Editing a nanobody against the endoribonuclease YoeB

The target is YoeB, a bacterial toxin that cleaves RNA, and the binder is a nanobody of 120 residues. All structures and binding effects described here are inferred by computation, not observed in experiments.

Target sequence: MAMKAAKKLADGMRGGKKMIFTEQAFDEYQYFLTQDPKTIKKINKLLKEVFRTPFEGTGKPELQAGLDGGWSRRIDSANRMIYFPEGNGDVTIAQLRYHYMKSMTS

Starting design: QVQLQESGGGLVQAGGSLRLSCAASGSILSIYFTGWYRQAPGKQRELLASINSKGDTGYADSVKDRFTISRDNAKNTVYLQINSLKPEDTAVYYCNSLIRDSDGRLRSYWGQGTQVTVSS

The predicted pose of the binder on its target:
């Protein structure tokens, strides 16, 4: 009885994780918000997935060896989401625009 | 206290070359990648070339035969060699680096830009 209630309370108090945008990622989010409503819908879906399940989901989550702990997800043919799951459960969104290098794994 | 500083811009005649430099200074733990961008008046900033911590490089199609990105890890400096310059390459050139500074925060940094002007 008490153990079940404590577990339920602890589960309900699970939180405090943050999704952190670098200044560049935030500027790029605003760019898509004003200039490309189709792409912003995909970005919002990916952000939700990255926050909840950073290592799996849509957009082919890939660990990028050249980023030392950085991950990518495909937004579209031209753009990748670059993000860093932090050791405390937070996730930093580093970039949203461009497919820089076209191959991070060359 | 991390700063990026571009240098190497200037006035050059069409067909000429310049080497741009992007020097990073301050309390840096890691530099994950650096990109060179340019912005002409009234245009959006565009990515030209990038290099990551492993030395992998990428180029925009419009410049890949004329521009070469490289780095000197000992100096925390990234270079952009820009050859066969055309008047349409006239722009302010910026570098941007994704850096984890010494307090552990991951941030993007921009330099102040260096002007490249190509006369016909």
């Amino acid at each position: 009885m008490a153990m079940k209630a404590a577990k339920k309370l602890a589960d309900g108090m699970r939180g405090g994780k943050k999704m952190i945008f670098t200044e560049q990622a935030f500027d790029e989010y605003q760019y898509f918000l004003t200039q490309d409503p189709k792409t912003i819908k995909k970005i919002n879906k990916l952000l939700k997935e990255v926050f909840r399940t950073p290592f799996e989901g849509t957009g082919k989550p890939e660990l990028q060896a050249g980023l030392d702990g950085g991950w990518s997800r495909r937004i579209d043919s031209a753009n990748r989401m670059i993000y860093f799951p932090e050791g405390n459960g937070d996730v930093t969104i580093a970039q949203l625009r461009y497919h820089y290098m076209k191959s991070m794994t060359s | 206290q991390v700063q990026l500083q571009e240098s190497g811009g200037g006035l050059v005649q069409a067909g000429g070359s310049l080497r741009l430099s992007c020097a990073a200074s301050g309390s840096i733990l890691s530099i994950y990648f650096t990109g060179w961008y340019r912005q002409a008046p009234g245009k959006q900033r565009e990515l030209l070339a990038s290099i990551n911590s492993k030395g992998d490089t990428g180029y925009a199609d419009s410049v890949k035969d004329r521009f070469t990105i490289s780095r000197d890890n000992a100096k925390n400096t990234v270079y952009l060699q820009i050859n066969s310059l055309k008047p349409e390459d006239t722009a302010v050139y910026y570098c941007n680096s994704l850096i984890r500074d010494s307090d552990g925060r991951l941030r993007s940094y921009w330099g102040q830009g260096t002007q490249v002007t190509v006369s016909s």

Residues are numbered sequentially along each chain, not by an antibody scheme. The binder's CDR1 and CDR2 loops lie against the target's loops at Ala65 to Asp68 and at Tyr100. CDR3 crosses the target's strands at Phe84, Glu86, Thr92 and Ala94 and reaches its helical Gln24. Framework residues Tyr37 and Leu47 rest on target Tyr98, and Trp110 on target Gln24.

Candidate 1. The edits are tyrosine 32 to tryptophan in CDR1, with isoleucine 51 to valine and asparagine 52 to glutamate in CDR2. Tyr32 rests on target Leu67, Asp68 and Phe84, Asn52 meets target Gly66, and Ile51 has no lasting contact. Predicted affinity falls sharply, and the starting design stays. The complex cannot be modelled reliably, so contacts offer no explanation.

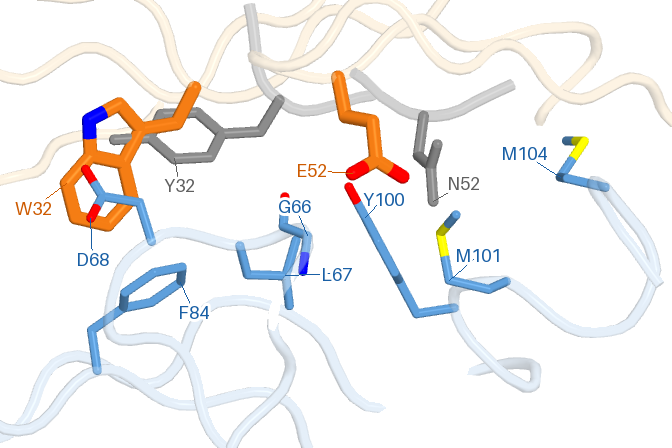
Tyrosine 32 to tryptophan and asparagine 52 to glutamate near target Gly66, Leu67, Asp68 and Phe84, with old side chains gray, new ones orange and target residues blue. The close-ups each come from a single predicted structure, whose polar contacts are dashed; a bond that most other predictions lack is treated as absent in the text.

Candidate 2. The edit is serine 30 to arginine, at a CDR1 position with no regular target contact. The predicted effect is positive, and this becomes the best design so far. Arg30 forms a salt bridge with target Asp68, probably because its long, positively charged side chain reaches a carboxylate that serine cannot.

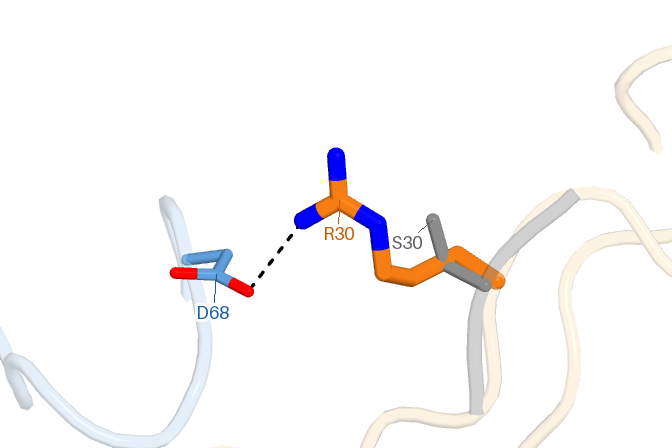
Serine 30 to arginine beside target Asp68.

Candidate 3. In CDR2, the edit is glycine 58 to asparagine. The glycine only grazes target Lys102 and Met104. The candidate scores below the best design so far and is dropped. Asn58 hydrogen-bonds to the backbone of target Tyr100 and leans on target Lys102. Added contacts do not explain a loss, though the loop may need glycine's flexibility.

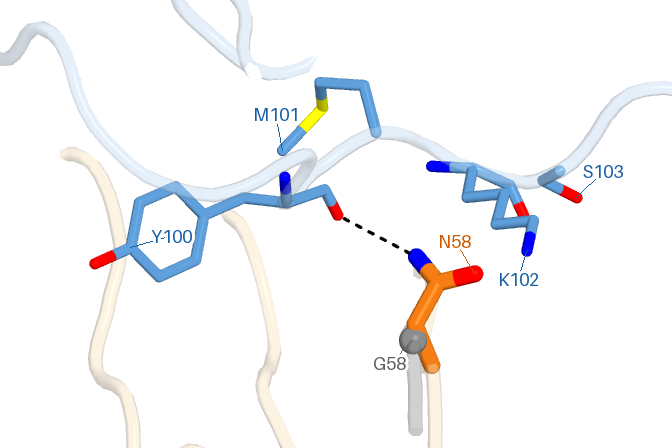
Glycine 58 to asparagine near target Tyr100 and Lys102.

Candidate 4. The edit is tyrosine 32 to arginine, replacing a ring that lies on target Leu67 and Phe84. This is expected to be a much weaker binder and is discarded. No dependable pose emerges, but a charged group plausibly suits these two hydrophobic neighbors poorly.

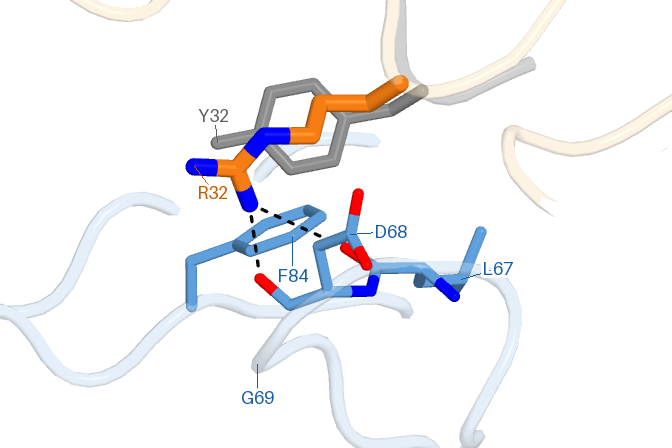
Tyrosine 32 to arginine near target Leu67, Asp68 and Phe84.

Candidate 5. In CDR3, the edit is leucine 106 to isoleucine. The leucine sits against target Phe84 and Thr92. Predicted affinity rises, and the edit is kept. Ile106 has the same partners, while binder Ser108 settles against target Gln24 and binder Tyr37 loses a hydrogen bond to it. Isoleucine branches closer to the backbone, which may improve the fit, but the contacts leave the reason open.

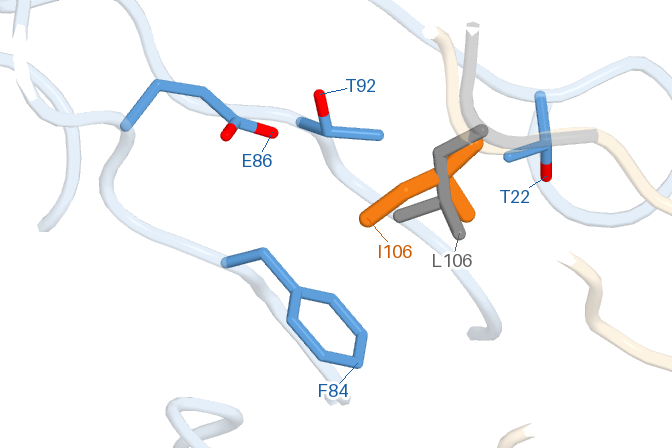
Leucine 106 to isoleucine near target Phe84 and Thr92.

Candidate 6. The edits are tyrosine 32 to phenylalanine, tyrosine 59 to proline in CDR2, and arginine 105 to lysine and arginine 107 to asparagine in CDR3. Tyr32 covers target Leu67 and Phe84; the others only brush the target. The calculation disfavors the set, and it is dropped. Phe32 keeps both partners and adds target Asp68, and Asn107 bonds to the backbone of target Glu23. However, binder Ser53 loses its backbone hydrogen bond with target Gly66. Proline may disturb CDR2, though no edit is isolated.

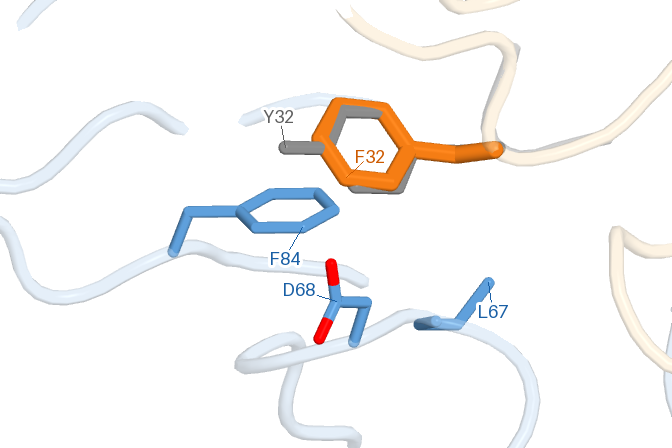
Tyrosine 32 to phenylalanine near target Leu67, Asp68 and Phe84.

Candidate 7. The edits are arginine 30 to lysine and phenylalanine 33 to tyrosine in CDR1, with asparagine 96 to aspartate and isoleucine 106 to proline in CDR3. Arg30 pairs with target Asp68, Phe33 contacts target Leu67, Gln95 and Tyr100, Asn96 skims target Gln24, and Ile106 meets target Phe84 and Thr92. The predicted effect is strongly negative, so none is kept. Lys30 preserves the salt bridge and Tyr33 hydrogen-bonds to target Gln95, but Pro106 loses target Thr92. Proline's backbone constraint or a poorly paired charge on Asp96 could be responsible.

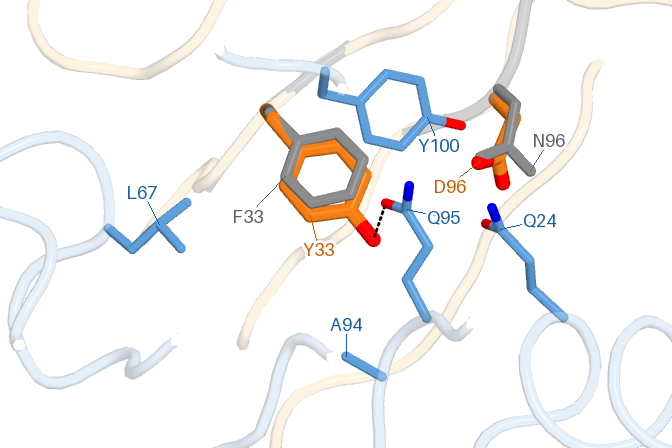
Phenylalanine 33 to tyrosine and asparagine 96 to aspartate near target Gln24, Leu67, Gln95 and Tyr100.

Candidate 8. The edits are arginine 30 to proline, tyrosine 32 to tryptophan and, in CDR3, leucine 98 to valine. The old residues respectively contact target Asp68, target Leu67 and Phe84, and target Phe84 and Ala94. The candidate scores far below the best design so far and is set aside. The salt bridge disappears, Trp32 rests only on target Asp68, and the shorter Val98 hardly reaches target Ala94. Losing both charge pairing and hydrophobic cover probably contributes.

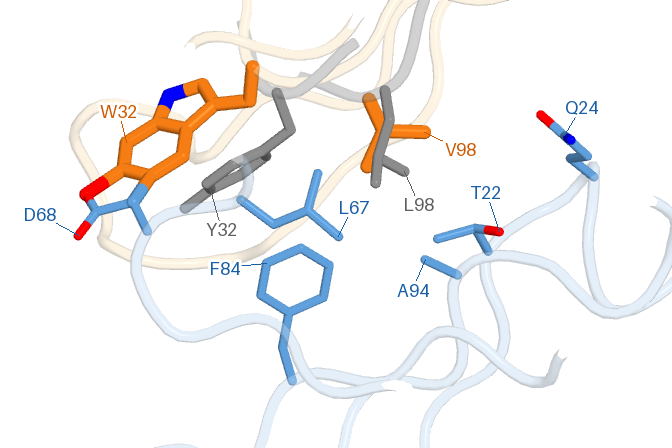
Tyrosine 32 to tryptophan and leucine 98 to valine near target Leu67, Asp68, Phe84 and Ala94.

Candidate 9. The edits are tyrosine 32 to phenylalanine, tyrosine 59 to tryptophan, leucine 98 to methionine and isoleucine 106 to tyrosine. Tyr59 is marginal to the interface, while the other three all press on target Phe84. Predicted affinity falls steeply, and the edits are discarded. There is no trustworthy pose to interpret, although crowding around that target ring is one possibility.

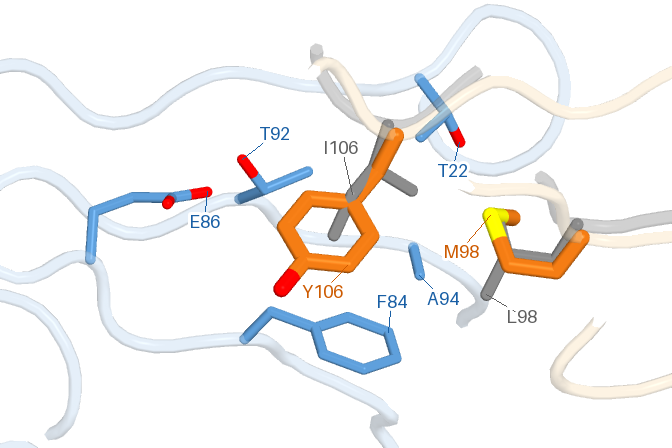
Isoleucine 106 to tyrosine and leucine 98 to methionine near target Phe84, Thr92 and Ala94.

Candidate 10. The edit is leucine 98 to tryptophan, where the leucine contacts target Phe84 and Ala94. Predicted affinity is about unchanged, and leucine stays. Trp98 also reaches target Leu67, Ile82, Gln95 and Tyr100 and hydrogen-bonds to target Gln24. Meanwhile binder Phe33 loses target Leu67 and Gln95, and binder Ser50 loses target Tyr100. The large ring seems to take over its neighbors' contacts with little net gain.

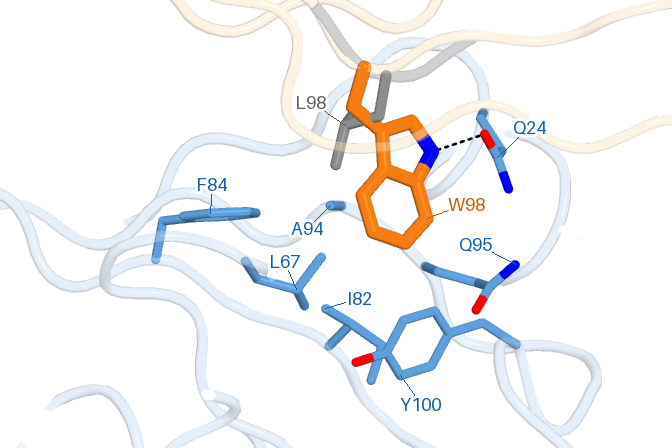
Leucine 98 to tryptophan among target Gln24, Leu67, Ile82, Phe84, Ala94, Gln95 and Tyr100.

Candidate 11. The edits are tyrosine 32 to arginine, with aspartate 56 to asparagine and tyrosine 59 to asparagine in CDR2. Only Tyr32, on target Leu67 and Phe84, has substantial contacts. The calculation strongly disfavors this candidate, and it is not kept. Arg32 forms a salt bridge and a backbone hydrogen bond with target Asp68 and still meets target Phe84, but leaves target Leu67. Together with candidate 4, this suggests that charge cannot replace hydrophobic packing here.

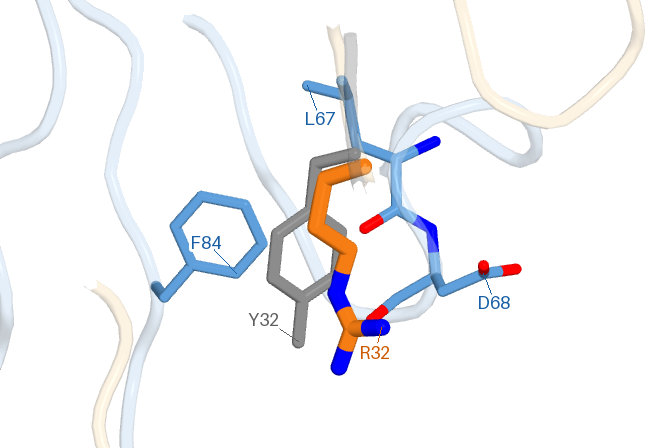
Tyrosine 32 to arginine beside target Leu67, Asp68 and Phe84.

Candidate 12. The edits are arginine 30 to glutamine, lysine 54 to arginine in CDR2, and leucine 98 to phenylalanine. Arg30 pairs with target Asp68, Lys54 lies along target Ala65 and Gly66, and Leu98 meets target Phe84 and Ala94. The result is expected to be a far weaker binder and is dropped. Neutral Gln30 cannot form the salt bridge, Arg54 loses target Gly66, and Phe98 gains target Gln95 as binder Phe33 loses it. The missing charge pair is a likely contributor, though not isolated.

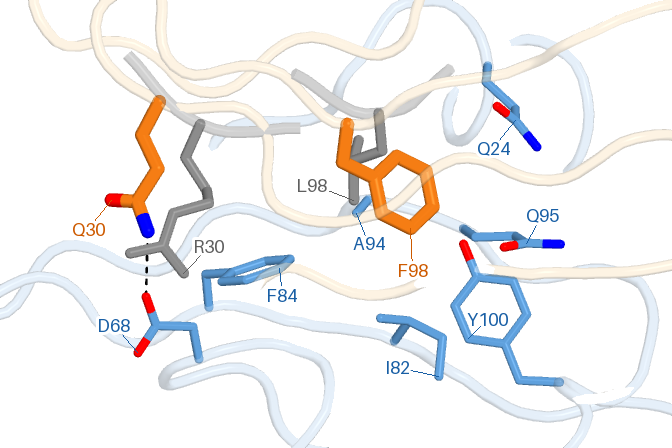
Leucine 98 to phenylalanine and arginine 30 to glutamine near target Asp68, Phe84, Ala94 and Gln95.

Candidate 13. The edits are phenylalanine 33 to leucine, asparagine 52 to aspartate, aspartate 56 to glutamate and, in CDR3, serine 108 to threonine. Phe33 contacts target Leu67, Gln95 and Tyr100, Asn52 target Gly66 and Met101, and Ser108 target Gln24; Asp56 has no regular partner. The predicted effect is positive, and all four carry forward. Leu33 keeps only target Tyr100, while positions 52 and 56 show no change in contacts. Thr108 adds packing on target Thr22 and a hydrogen bond to the backbone of target Gln24. Its extra methyl group may help, but the credit belongs to the set.

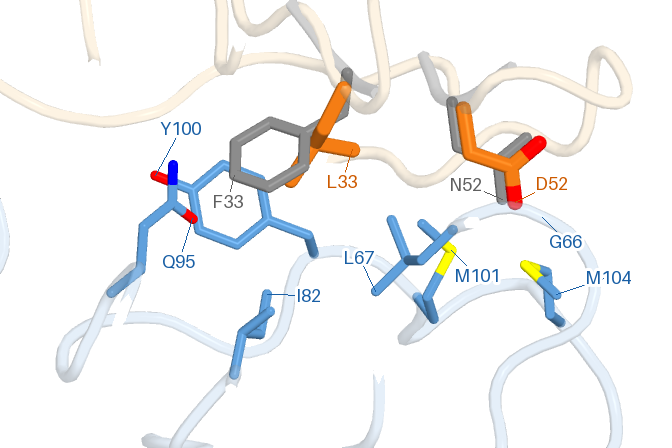
Phenylalanine 33 to leucine and asparagine 52 to aspartate near target Gly66, Leu67, Tyr100 and Met101.

Candidate 14. The edits are leucine 33 to phenylalanine, glutamate 56 to phenylalanine and, in CDR3, arginine 100 to tyrosine. Leu33 rests on target Tyr100, Glu56 has no lasting contact, and Arg100 forms a salt bridge with target Glu86. Predicted affinity falls a long way, so the set is discarded. Phe33 recovers target Leu67 and Gln95, but neither of the other new rings finds a steady partner. The lost salt bridge is a plausible cause.

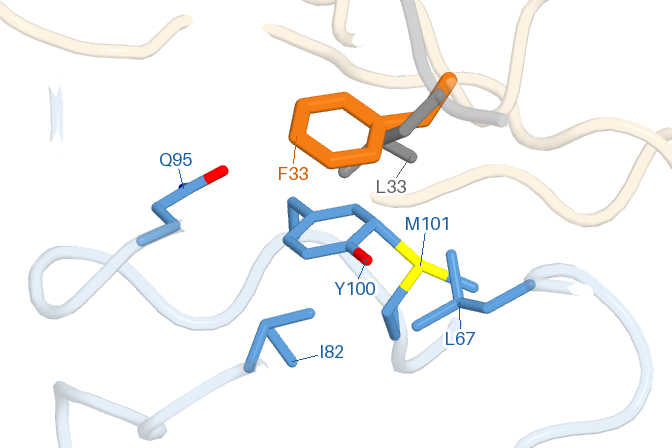
Leucine 33 to phenylalanine near target Leu67, Gln95 and Tyr100.

Candidate 15. The edit is leucine 98 to isoleucine, again over target Phe84 and Ala94. The candidate scores about level with the best design so far and is not adopted. Ile98 keeps both partners and adds target Ile82, suggesting that this hydrophobic patch accepts either shape.

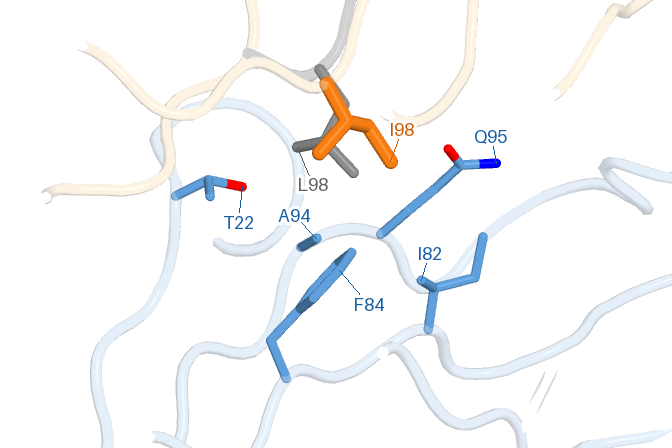
Leucine 98 to isoleucine near target Ile82, Phe84 and Ala94.

Candidate 16. The edits are leucine 29 to glycine in CDR1, tyrosine 32 to isoleucine and leucine 98 to isoleucine. Leu29 has no regular contact, Tyr32 meets target Leu67, Asp68 and Phe84, and Leu98 target Phe84 and Ala94. The calculation favors the combination, which becomes the best design so far. Ile32 keeps its hydrophobic partners, Ile98 adds target Ile82, and binder Leu33 reaches target Leu67. Binder Ser53 and Gln44 gain hydrogen bonds to target Asp68 and Arg97 respectively, while binder Thr108 loses its bond to target Gln24. Since Ile98 alone changes little, the gain probably involves the CDR1 edits, which may let that loop settle more snugly.

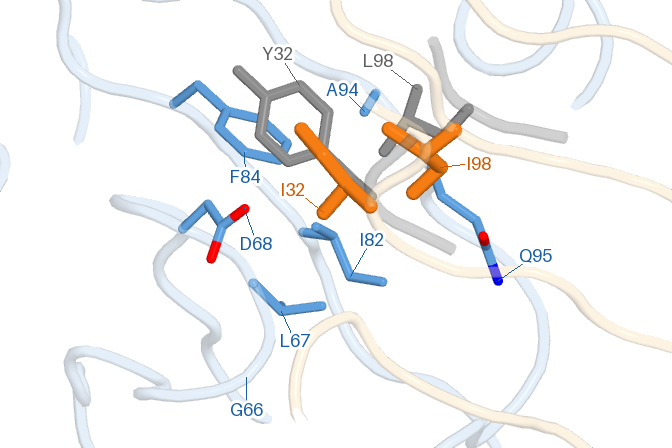
Tyrosine 32 to isoleucine and leucine 98 to isoleucine near target Leu67, Ile82, Phe84 and Ala94.

Candidate 17. The edit is arginine 30 to lysine, at the salt bridge with target Asp68. The predicted effect is roughly neutral, and arginine stays. Lys30 maintains the bridge, although binder Ser53 loses its hydrogen bond to the same aspartate. Either long, positive side chain appears to serve.

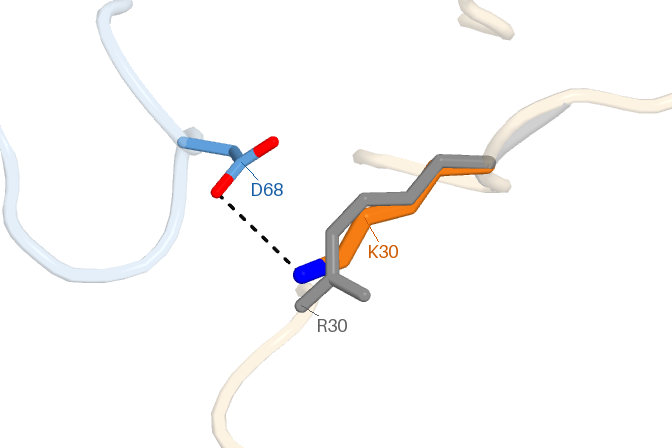
Arginine 30 to lysine beside target Asp68.

Candidate 18. The edits are arginine 30 to glycine, asparagine 96 to arginine and arginine 100 to serine. The old residues form, in order, a salt bridge with target Asp68, a hydrogen bond to target Gln24 and a salt bridge with target Glu86. The candidate scores far below the best design so far and is dropped. No replacement holds a steady contact, the pose shifts, and framework contacts with target Arg97 and Tyr98 disappear. These polar links probably help to orient the binder, though their separate shares are unknown.

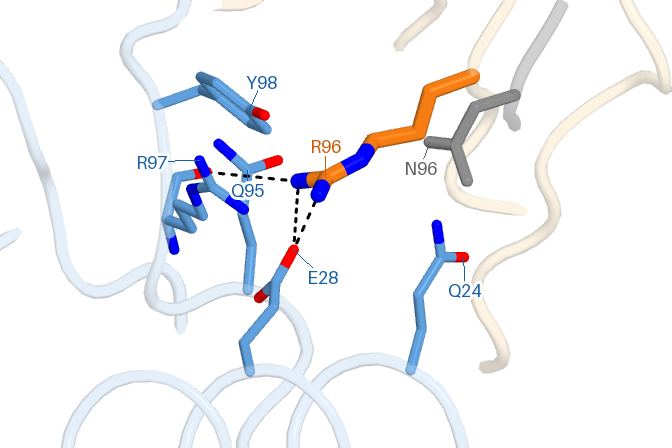
Asparagine 96 to arginine near target Gln24, Gln95 and Arg97.

The best design overall is candidate 16, which also carries the edits of candidates 2, 5 and 13. Its interface is modelled with confidence, and it is expected to be a much stronger binder than the starting design.

Final design: QVQLQESGGGLVQAGGSLRLSCAASGSIGRIILTGWYRQAPGKQRELLASIDSKGETGYADSVKDRFTISRDNAKNTVYLQINSLKPEDTAVYYCNSIIRDSDGRIRTYWGQGTQVTVSS

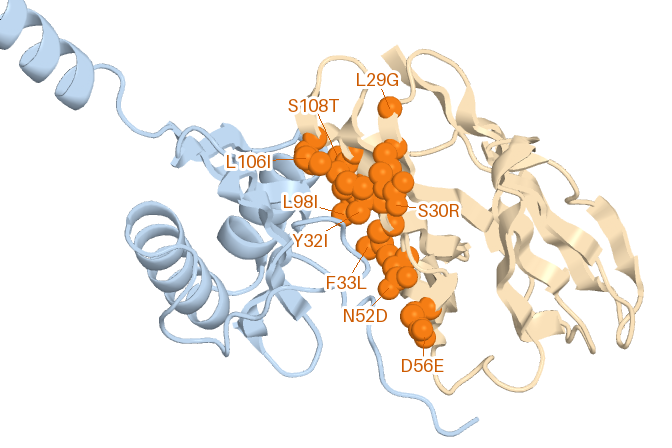
The whole final complex, with the target pale blue, the binder pale orange and side chains that differ from the start as orange spheres.

Against this target, the predictions favor a hydrophobic center flanked by charge pairs. Binder positions 32, 98 and 106 surround target Phe84, each with isoleucine in the final design, and Leu33 covers target Leu67 and Tyr100. Position 98 is tolerant, with leucine, isoleucine and tryptophan giving similar predicted affinity. At the edges, the calculation favors arginine or lysine at binder position 30 for target Asp68 and, on less direct evidence, arginine at binder position 100 for target Glu86. Small polar residues complete the fit: binder Ser53 at target Gly66 and Asp68, and binder Asn96 and Thr108 at target Gln24.

The predictions argue against arginine at binder position 32, asparagine in place of binder Gly58, and giving up either salt bridge. Tryptophan at binder position 32 and proline or tyrosine at 106 also merit caution, though they appear only in combinations. Extra contacts do not by themselves raise predicted affinity, particularly when they come at a neighbor's expense.